Scientist: How does a nanobody hold a surface where greasy side chains lie among charged ones and exposed backbone? That is the problem on this thioredoxin-like fold domain-containing protein from Calditrichota.

The target is: MFKPYGLDMEAVETKFSALKNEVKLIFFTRESQCIHCKEAKRLYERLASVTHKIKYEKYNFAINAEKDREYNVFAVPALAIIGAKDYGIRYYGYPHGTELNNFIDDLIYVSRAENKLAPKVMRKIQELQKETQLKIFISPVCPYSLSVAKLGLKLAVASDQIRVDIIDAMEFLEIAEKYHVRGIPMTVVNEENSFYGALDDEEYVDALLKLA

The starting nanobody is: QVQLVESGGGSVQAGGSLRLSCAASGSLANIALFGWFRQAPGKEREGVAALKVSSGTTYYANSVKGRFTVSLDNAKNTVYLQMNSLKPEDTALYYCAAVELSPGGGGFSRFRLYWGQGTQVTVSA

Here is the predicted structure of the unmutated complex.
């Protein structure tokens, strides 16, 4: 069995049978001065080769500056994950190793766009009346941080008011320093206030609403 | 309580080699990653290479892949950057960085970033 790039492509093909709407992977890269850009490009091209429901576009960060602004991307490697519409989901880093399956599941969630949040949580986020940007700092060695990133993704799909930047703090050390990341997971709300920890869905939304 | 001291910088002609060292000291048990960064005059600091301590996995910027090698000597707590086939574009102040990631309980990890003072690499045409 061939597992190029650490993926079991047969398992990926099986998971991708659950895709519904087309998912566009809009990758922002740099020709030099980018750790992992080559590996990320290979991954996303490979995923798009598996199914017609995964589309791939690539832009050179800063050279295609109008695209950086259009997609609100500020660093590389970065991925805009676009489903039936742009839910405001941006991923900074590149999924590899044990986090690849979680990333595949995230693509399926965006593709299907079916609410998996409890009704109480949904009612709370539907009360949000202000545009809200989340930066969620994660690390693959902290599994609770991946679950918080998935919650952020679900919230962005559920609410037109929520945009989410999921940031691998280990890959973006200078960004982690800029936001004073002292723990993982950490959520920054609207560039101003932050909170730590893997809260359950309701506690997370309560913390978010308090700071939005 | 982690200190990083770089050494091994200097001047070299294009095509030459240098080996940078980063001696780490202090409380090192929870260091998850060592990295090398560089900053050329008038440019932003950029990542060059990284090593994940738990797996030994290494990562490289495309501009240095195949020319630079990062390694860790656990016995000496020293991270190396072997730089071969140097180009004038590699001229920069090179920094060592370390990331401490330690248990905080309840699905929370403490995150600390440490930097060294830097060592100058100058590559002449």
């Amino acid at each position: 069995m061939f597992k190029p790039y650490g993926l079991d492509m047969e398992a990926v093909e099986t998971k991708f049978s659950a895709l519904k709407n087309e998912v566009k992977l809009i990758f922002f890269t740099r020709e030099s001065q980018c750790i992992h850009c080559k590996e990320a490009k290979r991954l996303y091209e490979r995923l798009a080769s598996v199914t017609h429901k995964i589309k791939y576009e690539k832009y050179n960060f800063a050279i295609n500056a109008e695209k950086d602004r259009e997609y609100n991307v500020f660093a590389v490697p970065a991925l805009a994950i676009i489903g039936a519409k742009d839910y405001g989901i941006r991923y900074y880093g590149y999924p590899h190793g044990t986090e690849l399956n979680n990333f595949i599941d995230d693509l399926i969630y965006v593709s299907r766009a079916e609410n998996k949040l409890a009704p109480k949580v949904m009612r709370k986020i539907q009360e949000l009346q202000k545009e809200t940007q989340l930066k969620i700092f994660i690390s693959p060695v902290c599994p609770y941080s991946l679950s918080v990133a998935k919650l952020g993704l679900k919230l962005a799909v559920a609410s037109d008011q929520i945009r989410v930047d999921i940031i691998d703090a280990m890959e973006f050390l200078e960004i982690a320093e800029k936001y004073h990341v002292r723990g993982i997971p950490m959520t920054v709300v609207n560039e101003e206030n932050s909170f730590y920890g893997a809260l359950d869905d309701e506690e997370y939304v309560d913390a978010l609403l308090k700071l939005a | 309580q982690v200190q990083l001291v770089e050494s091994g910088g200097g001047s070299v002609q294009a095509g030459g080699s240098l080996r940078l060292s980063c001696a780490a000291s202090g409380s090192l048990a929870n260091i998850a990653l060592f990295g090398w960064f560089r900053q050329a005059p008038g440019k932003e600091r950029e990542g060059v290479a990284a090593l994940k301590v738990s797996s030994g996995t290494t990562y490289y910027a495309n501009s240095v892949k195949g020319r630079f090698t990062v390694s860790l000597d656990n016995a000496k707590n020293t991270v190396y950057l072997q730089m071969n086939s140097l180009k004038p574009e590699d001229t920069a102040l090179y920094y060592c960085a370390a990331v401490e990631l330690s248990p905080g309980g309840g699905g929370f990890s403490r995150f600390r970033l440490y930097w060294g003072q830097g060592t100058q690499v100058t590559v002449s045409a």

Colleague: It has to make up for the water it displaces. All structures and outcomes here are computed, and none comes from an assay. Numbering is sequential along each chain, without an antibody scheme. Each trial is compared with the best design so far, the reference.

Scientist: In the binder's CDR3 loop, L113 touches target L173 and E177. Is predicted binding enhanced by L113I?

Colleague: Yes, enhanced, and this becomes the reference. Isoleucine keeps both contacts, and binder W115 now also rests against E177. Branching nearer the backbone may fit this target helix better.

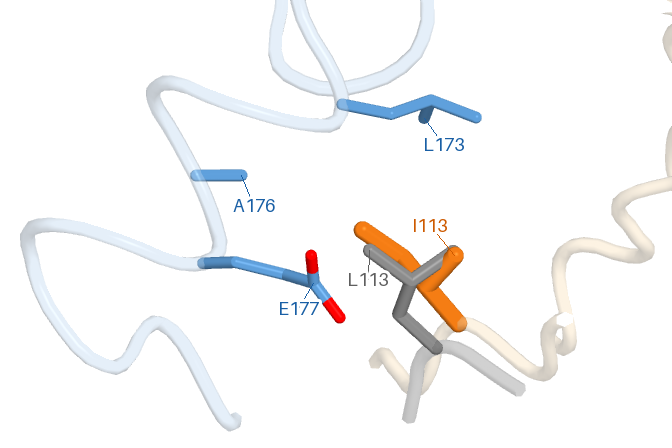
L113I beside target L173, A176 and E177, with the old side chain gray, the new one orange and target residues blue. The close-ups each come from a single predicted structure, whose polar contacts are dashed; the text counts only contacts that most of the models share.

Scientist: L33 in CDR1 touches target M170, and S109 in CDR3 shares a backbone hydrogen bond with target I184. Is L33F+S109I modelled as a stronger binder?

Colleague: No, as a weaker one. Those contacts persist and packing spreads, with I109 reaching target C142, but binder G107 loses its backbone bond to target A198. The added bulk may shift the loop, though either mutation could be responsible.

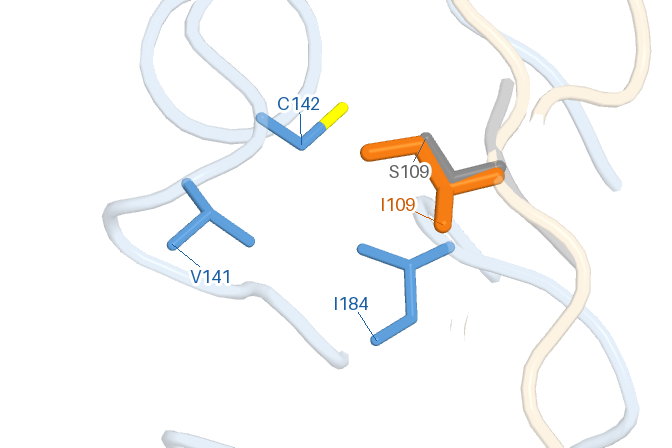
S109I with target V141, C142 and I184.

Scientist: Back at I113, against target L173 and E177, would I113W hurt how the binder sticks?

Colleague: Yes, it's predicted to hurt badly. No reliable bound arrangement emerges. Tryptophan is probably too large for the space beside the helix.

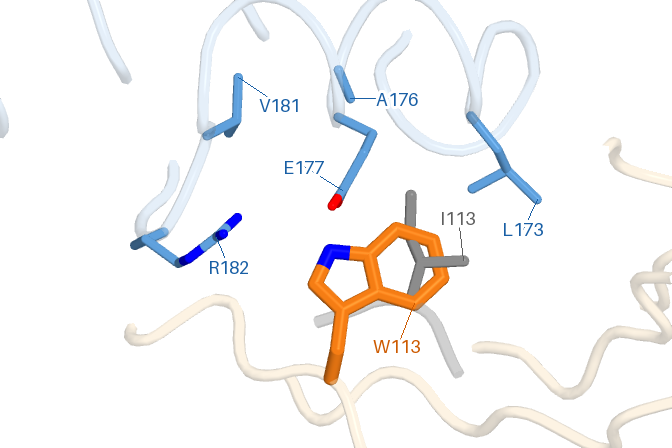
I113W with target L173, A176, E177, V181 and R182.

Scientist: Y59 in CDR2 lies against target I35 and H36, while S109 bonds to target I184. Would you expect Y59L+S109P to loosen the hold?

Colleague: Yes, the predicted hold loosens greatly, leaving no trustworthy complex. Proline lacks an amide hydrogen and could disrupt the backbone pairing, while leucine removes an aromatic face. Their effects aren't separated.

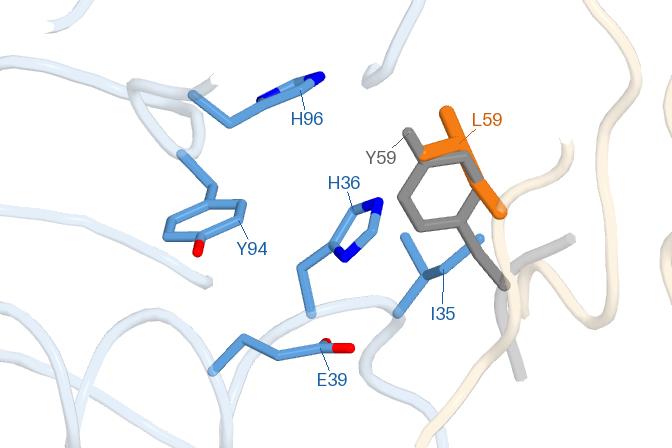
Y59L with target I35, H36, E39, Y94 and H96.

Scientist: A29 in CDR1 has no steady contact. F111 in CDR3 fills a pocket of target A169, A176, V181, G183 and I184, near I113 on the helix. Is predicted binding enhanced by A29I+F111L+I113W?

Colleague: No, sharply diminished, with no dependable placement. I113W does that alone, so we learn little about the other mutations.

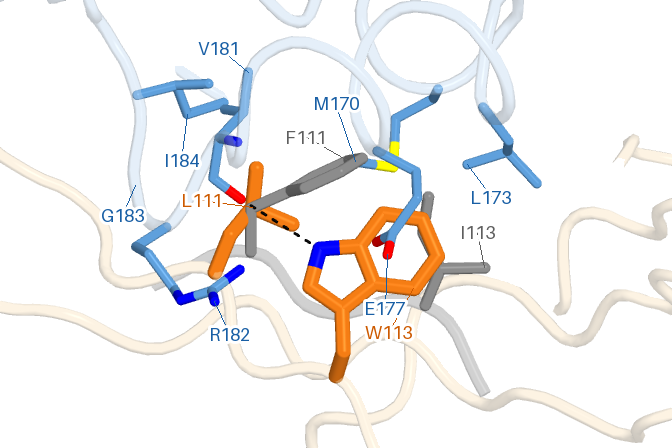
F111L and I113W with target M170, L173, E177 and V181 through I184.

Scientist: G107 in CDR3 makes a backbone bond with target A198. Is G107H a stronger binder?

Colleague: No, it's predicted to bind about as well, so the reference stays. Histidine keeps the bond and touches target Y144 and A198, but binder K65 loses its salt bridge to target E39. The gain and loss may cancel.

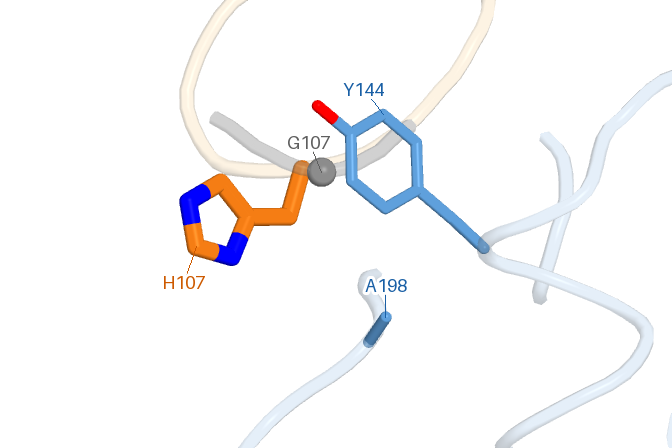
G107H with target Y144 and A198.

Scientist: L33 rests on target M170, and F111 sits in its pocket, backbone paired with target R182. Would L33Q+F111Y hurt binding?

Colleague: No, it's predicted to help, and both mutations join the reference. Each keeps its packing and adds a hydrogen bond to target backbone: binder Q33 to M170, and Y111 to A169. Satisfying polar groups without sacrificing packing probably explains it, though neither mutation earns the credit alone.

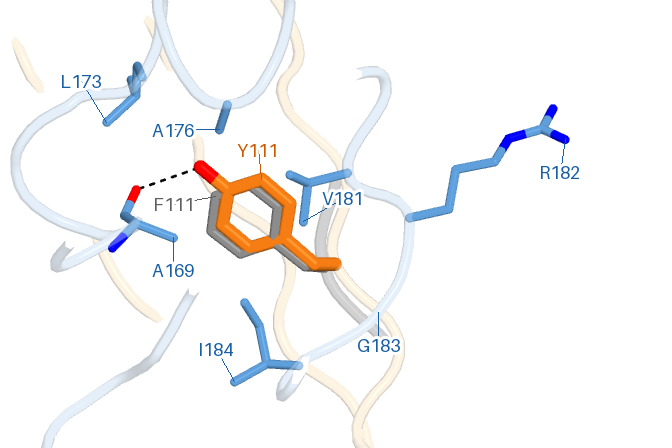
F111Y with target A169, L173, A176 and V181 through I184.

Scientist: Y59 touches target I35 and H36, G107 bonds to target A198, and Y111 now fills the pocket. Would you expect Y59F+G107E+Y111R to loosen the hold?

Colleague: Yes, it's expected to loosen severely, and the binder's position becomes uncertain. Burying arginine's charge in a largely nonpolar pocket is a plausible cause, but the other mutations may contribute.

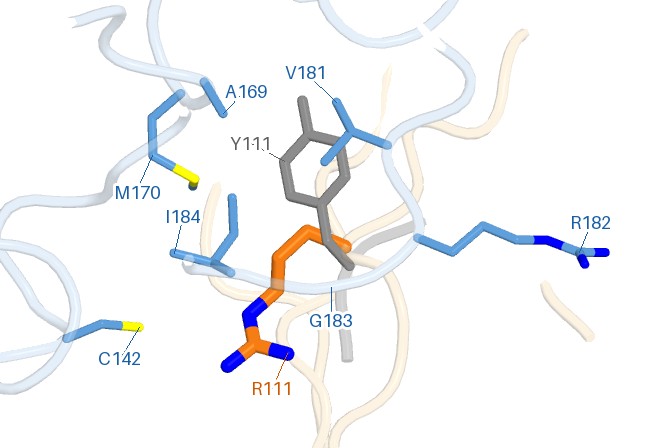
Y111R, laid onto the earlier design's pose, with target C142, A169, M170 and V181 through I184.

Scientist: Y111 both lines the pocket and bonds to target A169. Is predicted binding enhanced by Y111H alone?

Colleague: No, greatly diminished. Histidine keeps the bonds to target A169 and R182 but loses packing against A176, V181 and G183. Binder W115 also leaves target L173. Hydrogen bonds apparently cannot compensate for an underfilled pocket.

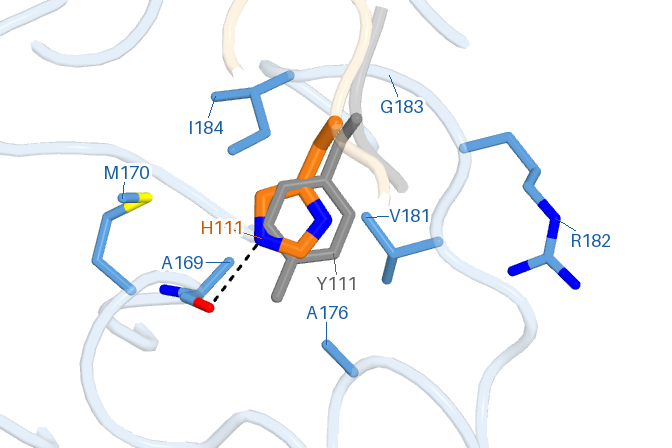
Y111H with target A169, M170, A176 and V181 through I184.

Scientist: In CDR3, A97 grazes target L173, V99 touches target M170 and L173, and Y111 occupies the pocket. Is A97M+V99F+Y111L a stronger binder?

Colleague: No, it's computed to be far weaker. M97 meets target L173 and F99 adds target A169, but L111 retains only its I184 contact and R182 backbone bond. Binder Q33 loses its hydrogen bond, and W115 its contact with target L173. Extra bulk nearby seems a poor substitute for filling the pocket.

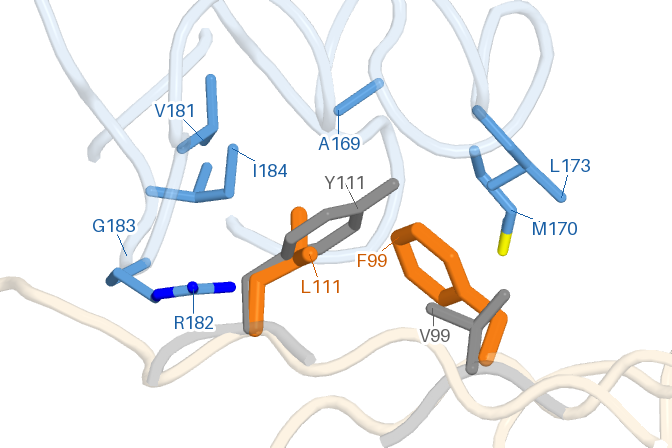
Y111L and V99F with target A169, M170, L173 and V181 through I184.

Scientist: F108 in CDR3 touches target G183 and Y196, S109 pairs with target I184, and I113 meets the helix. Would F108Y+S109T+I113Y hurt binding?

Colleague: Yes, it's predicted to hurt. T109 and Y113 preserve the old contacts, but Y108 loses target Y196. That loss, or crowding at binder position 113, could explain it.

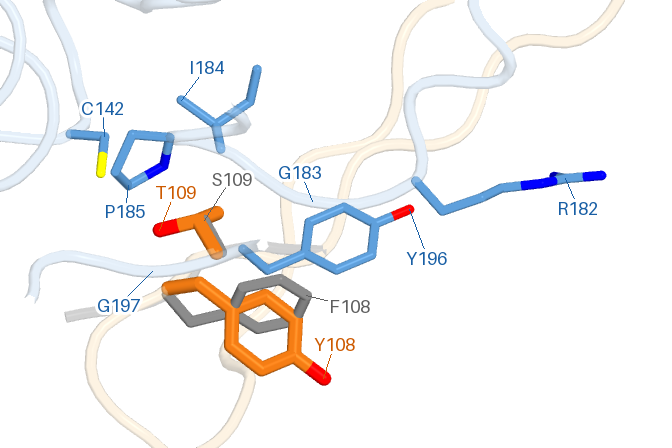
F108Y and S109T with target C142, R182 through P185, Y196 and G197.

Scientist: Binder Q33 and Y111 bond to target M170 and A169, and I113 touches target L173 and E177. Would you expect Q33T+Y111R+I113L to loosen the hold?

Colleague: Yes, the modelled hold loosens drastically, with no credible complex to inspect. Arginine again may not suit the pocket, threonine may be too short to bond, and leucine reverses an earlier gain.

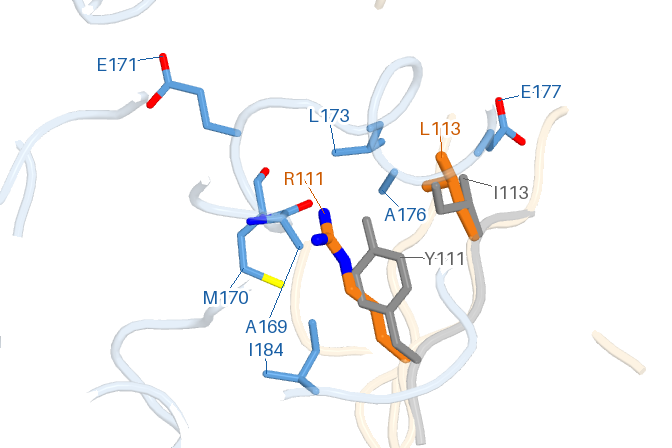
Y111R and I113L, laid onto the earlier design's pose, with target A169, M170, E171, L173, A176, E177 and I184.

Scientist: Along CDR3, V99 touches target M170 and L173, L101 meets target I184, and R110 brushes target R182 and G183. Is predicted binding enhanced by V99N+L101A+R110Y?

Colleague: No, heavily diminished, and no convincing arrangement appears. Making one hydrophobic contact polar and trimming another probably weakens the packing, though R110Y may matter too.

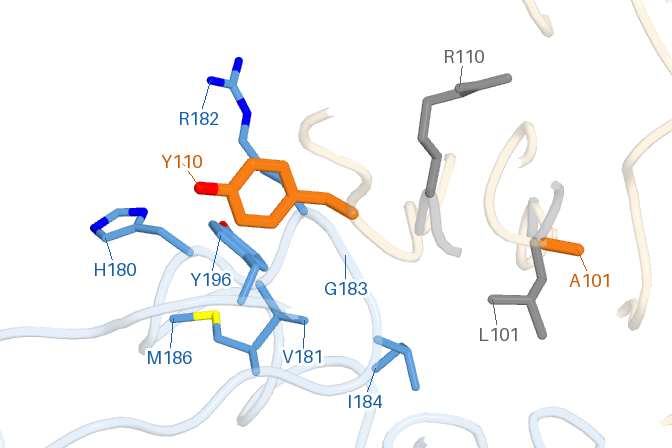
R110Y and L101A, laid onto the earlier design's pose, with target H180 through I184, M186 and Y196.

Scientist: F34 in CDR1 has no lasting contact, S109 pairs with target I184, and Y111 bonds to target A169. Is F34Y+S109Y+Y111F a stronger binder?

Colleague: No, predicted binding is about the same, and the reference stands. Y34 stays out of contact. Y109 keeps its bond and reaches target C142, P143 and Y144, while F111 fills the pocket without bonding to A169. New packing may offset the missing hydroxyl.

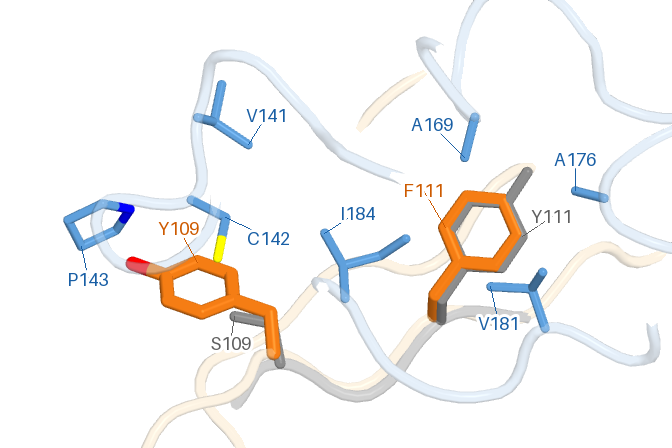
Y111F and S109Y with target V141, C142, P143, A169, A176, V181 and I184.

Scientist: Binder L101, S109 and Y111 all contact target I184. Would L101Y+S109Q+Y111L hurt how it sticks?

Colleague: Yes, it's predicted to hurt a great deal, and the new contacts can't be read reliably. An underfilled pocket is again plausible, although leucine at 111 only appears alongside other mutations.

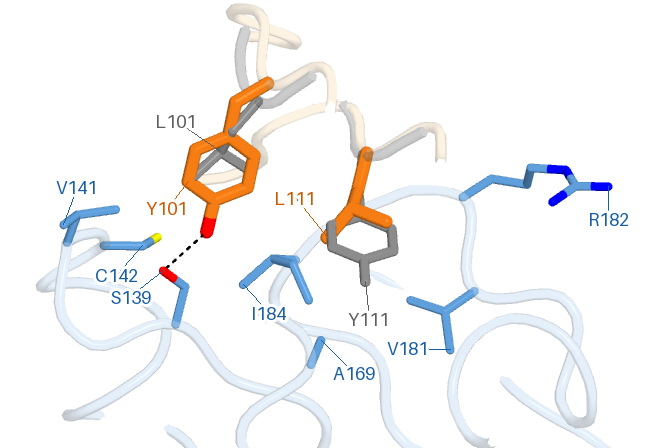
Y111L and L101Y with target S139, V141, C142, A169, V181, R182 and I184.

Scientist: T57 in CDR2 has no steady contact, A97 only skims target L173, and S109 bonds to target I184. Would you expect T57A+A97V+S109Y to loosen the hold?

Colleague: No, it's predicted to tighten it, making this the reference. V97 settles against target L173, and Y109 against target C142 with its backbone bond intact. In the binder's framework, F37 gains target E174 while W115 loses L173. A57 makes no steady contact, so added packing is the likely reason, though no mutation is isolated.

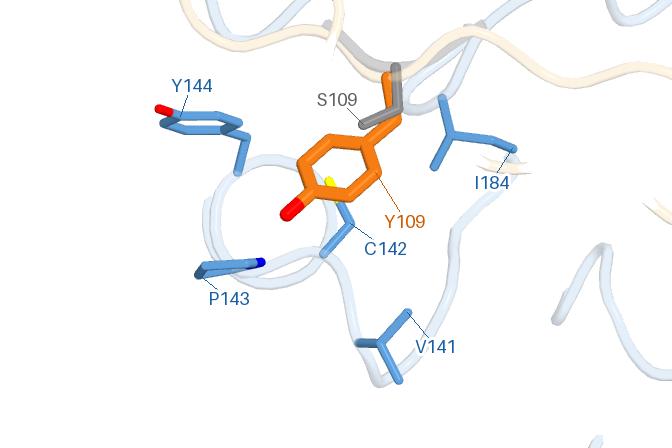
S109Y with target V141, C142, P143, Y144 and I184.

Scientist: Which design comes out best overall?

Colleague: The one carrying L33Q+T57A+A97V+S109Y+F111Y+L113I. It is predicted to bind far better than the start, with a confidently modelled interface.

Its sequence is: QVQLVESGGGSVQAGGSLRLSCAASGSLANIAQFGWFRQAPGKEREGVAALKVSSGATYYANSVKGRFTVSLDNAKNTVYLQMNSLKPEDTALYYCVAVELSPGGGGFYRYRIYWGQGTQVTVSA

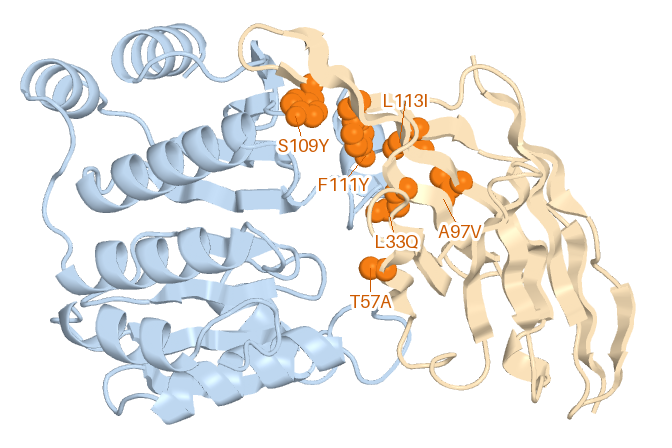
The whole final complex, with the target pale blue, the binder pale orange and side chains that differ from the start as orange spheres.

Scientist: So what does this target want from a binder?

Colleague: The predictions favor a CDR3 whose backbone pairs with target I184 and R182 through positions 109 and 111. At 111 they favor a six-membered aromatic ring that fills the pocket, with tyrosine also bonding to target A169. Compact hydrophobic residues, binder V97, V99 and I113, cover target L173, while binder Q33 both touches and bonds to target M170. Binder L101, F108 and Y109 extend the packing to target V141, Y196 and C142, respectively. Farther out, binder Y59 covers target I35 and H36, and framework R45 and K65 form salt bridges with target E174 and E39.

The clearest things to avoid are histidine at 111 and tryptophan at 113, each unfavorable alone. Combined mutations also argue, less firmly, against leucine or arginine at 111, proline at 109, and stripping hydrophobic side chains from 99 and 101. Added contacts are favored only while the pocket stays filled and the backbone bonds survive.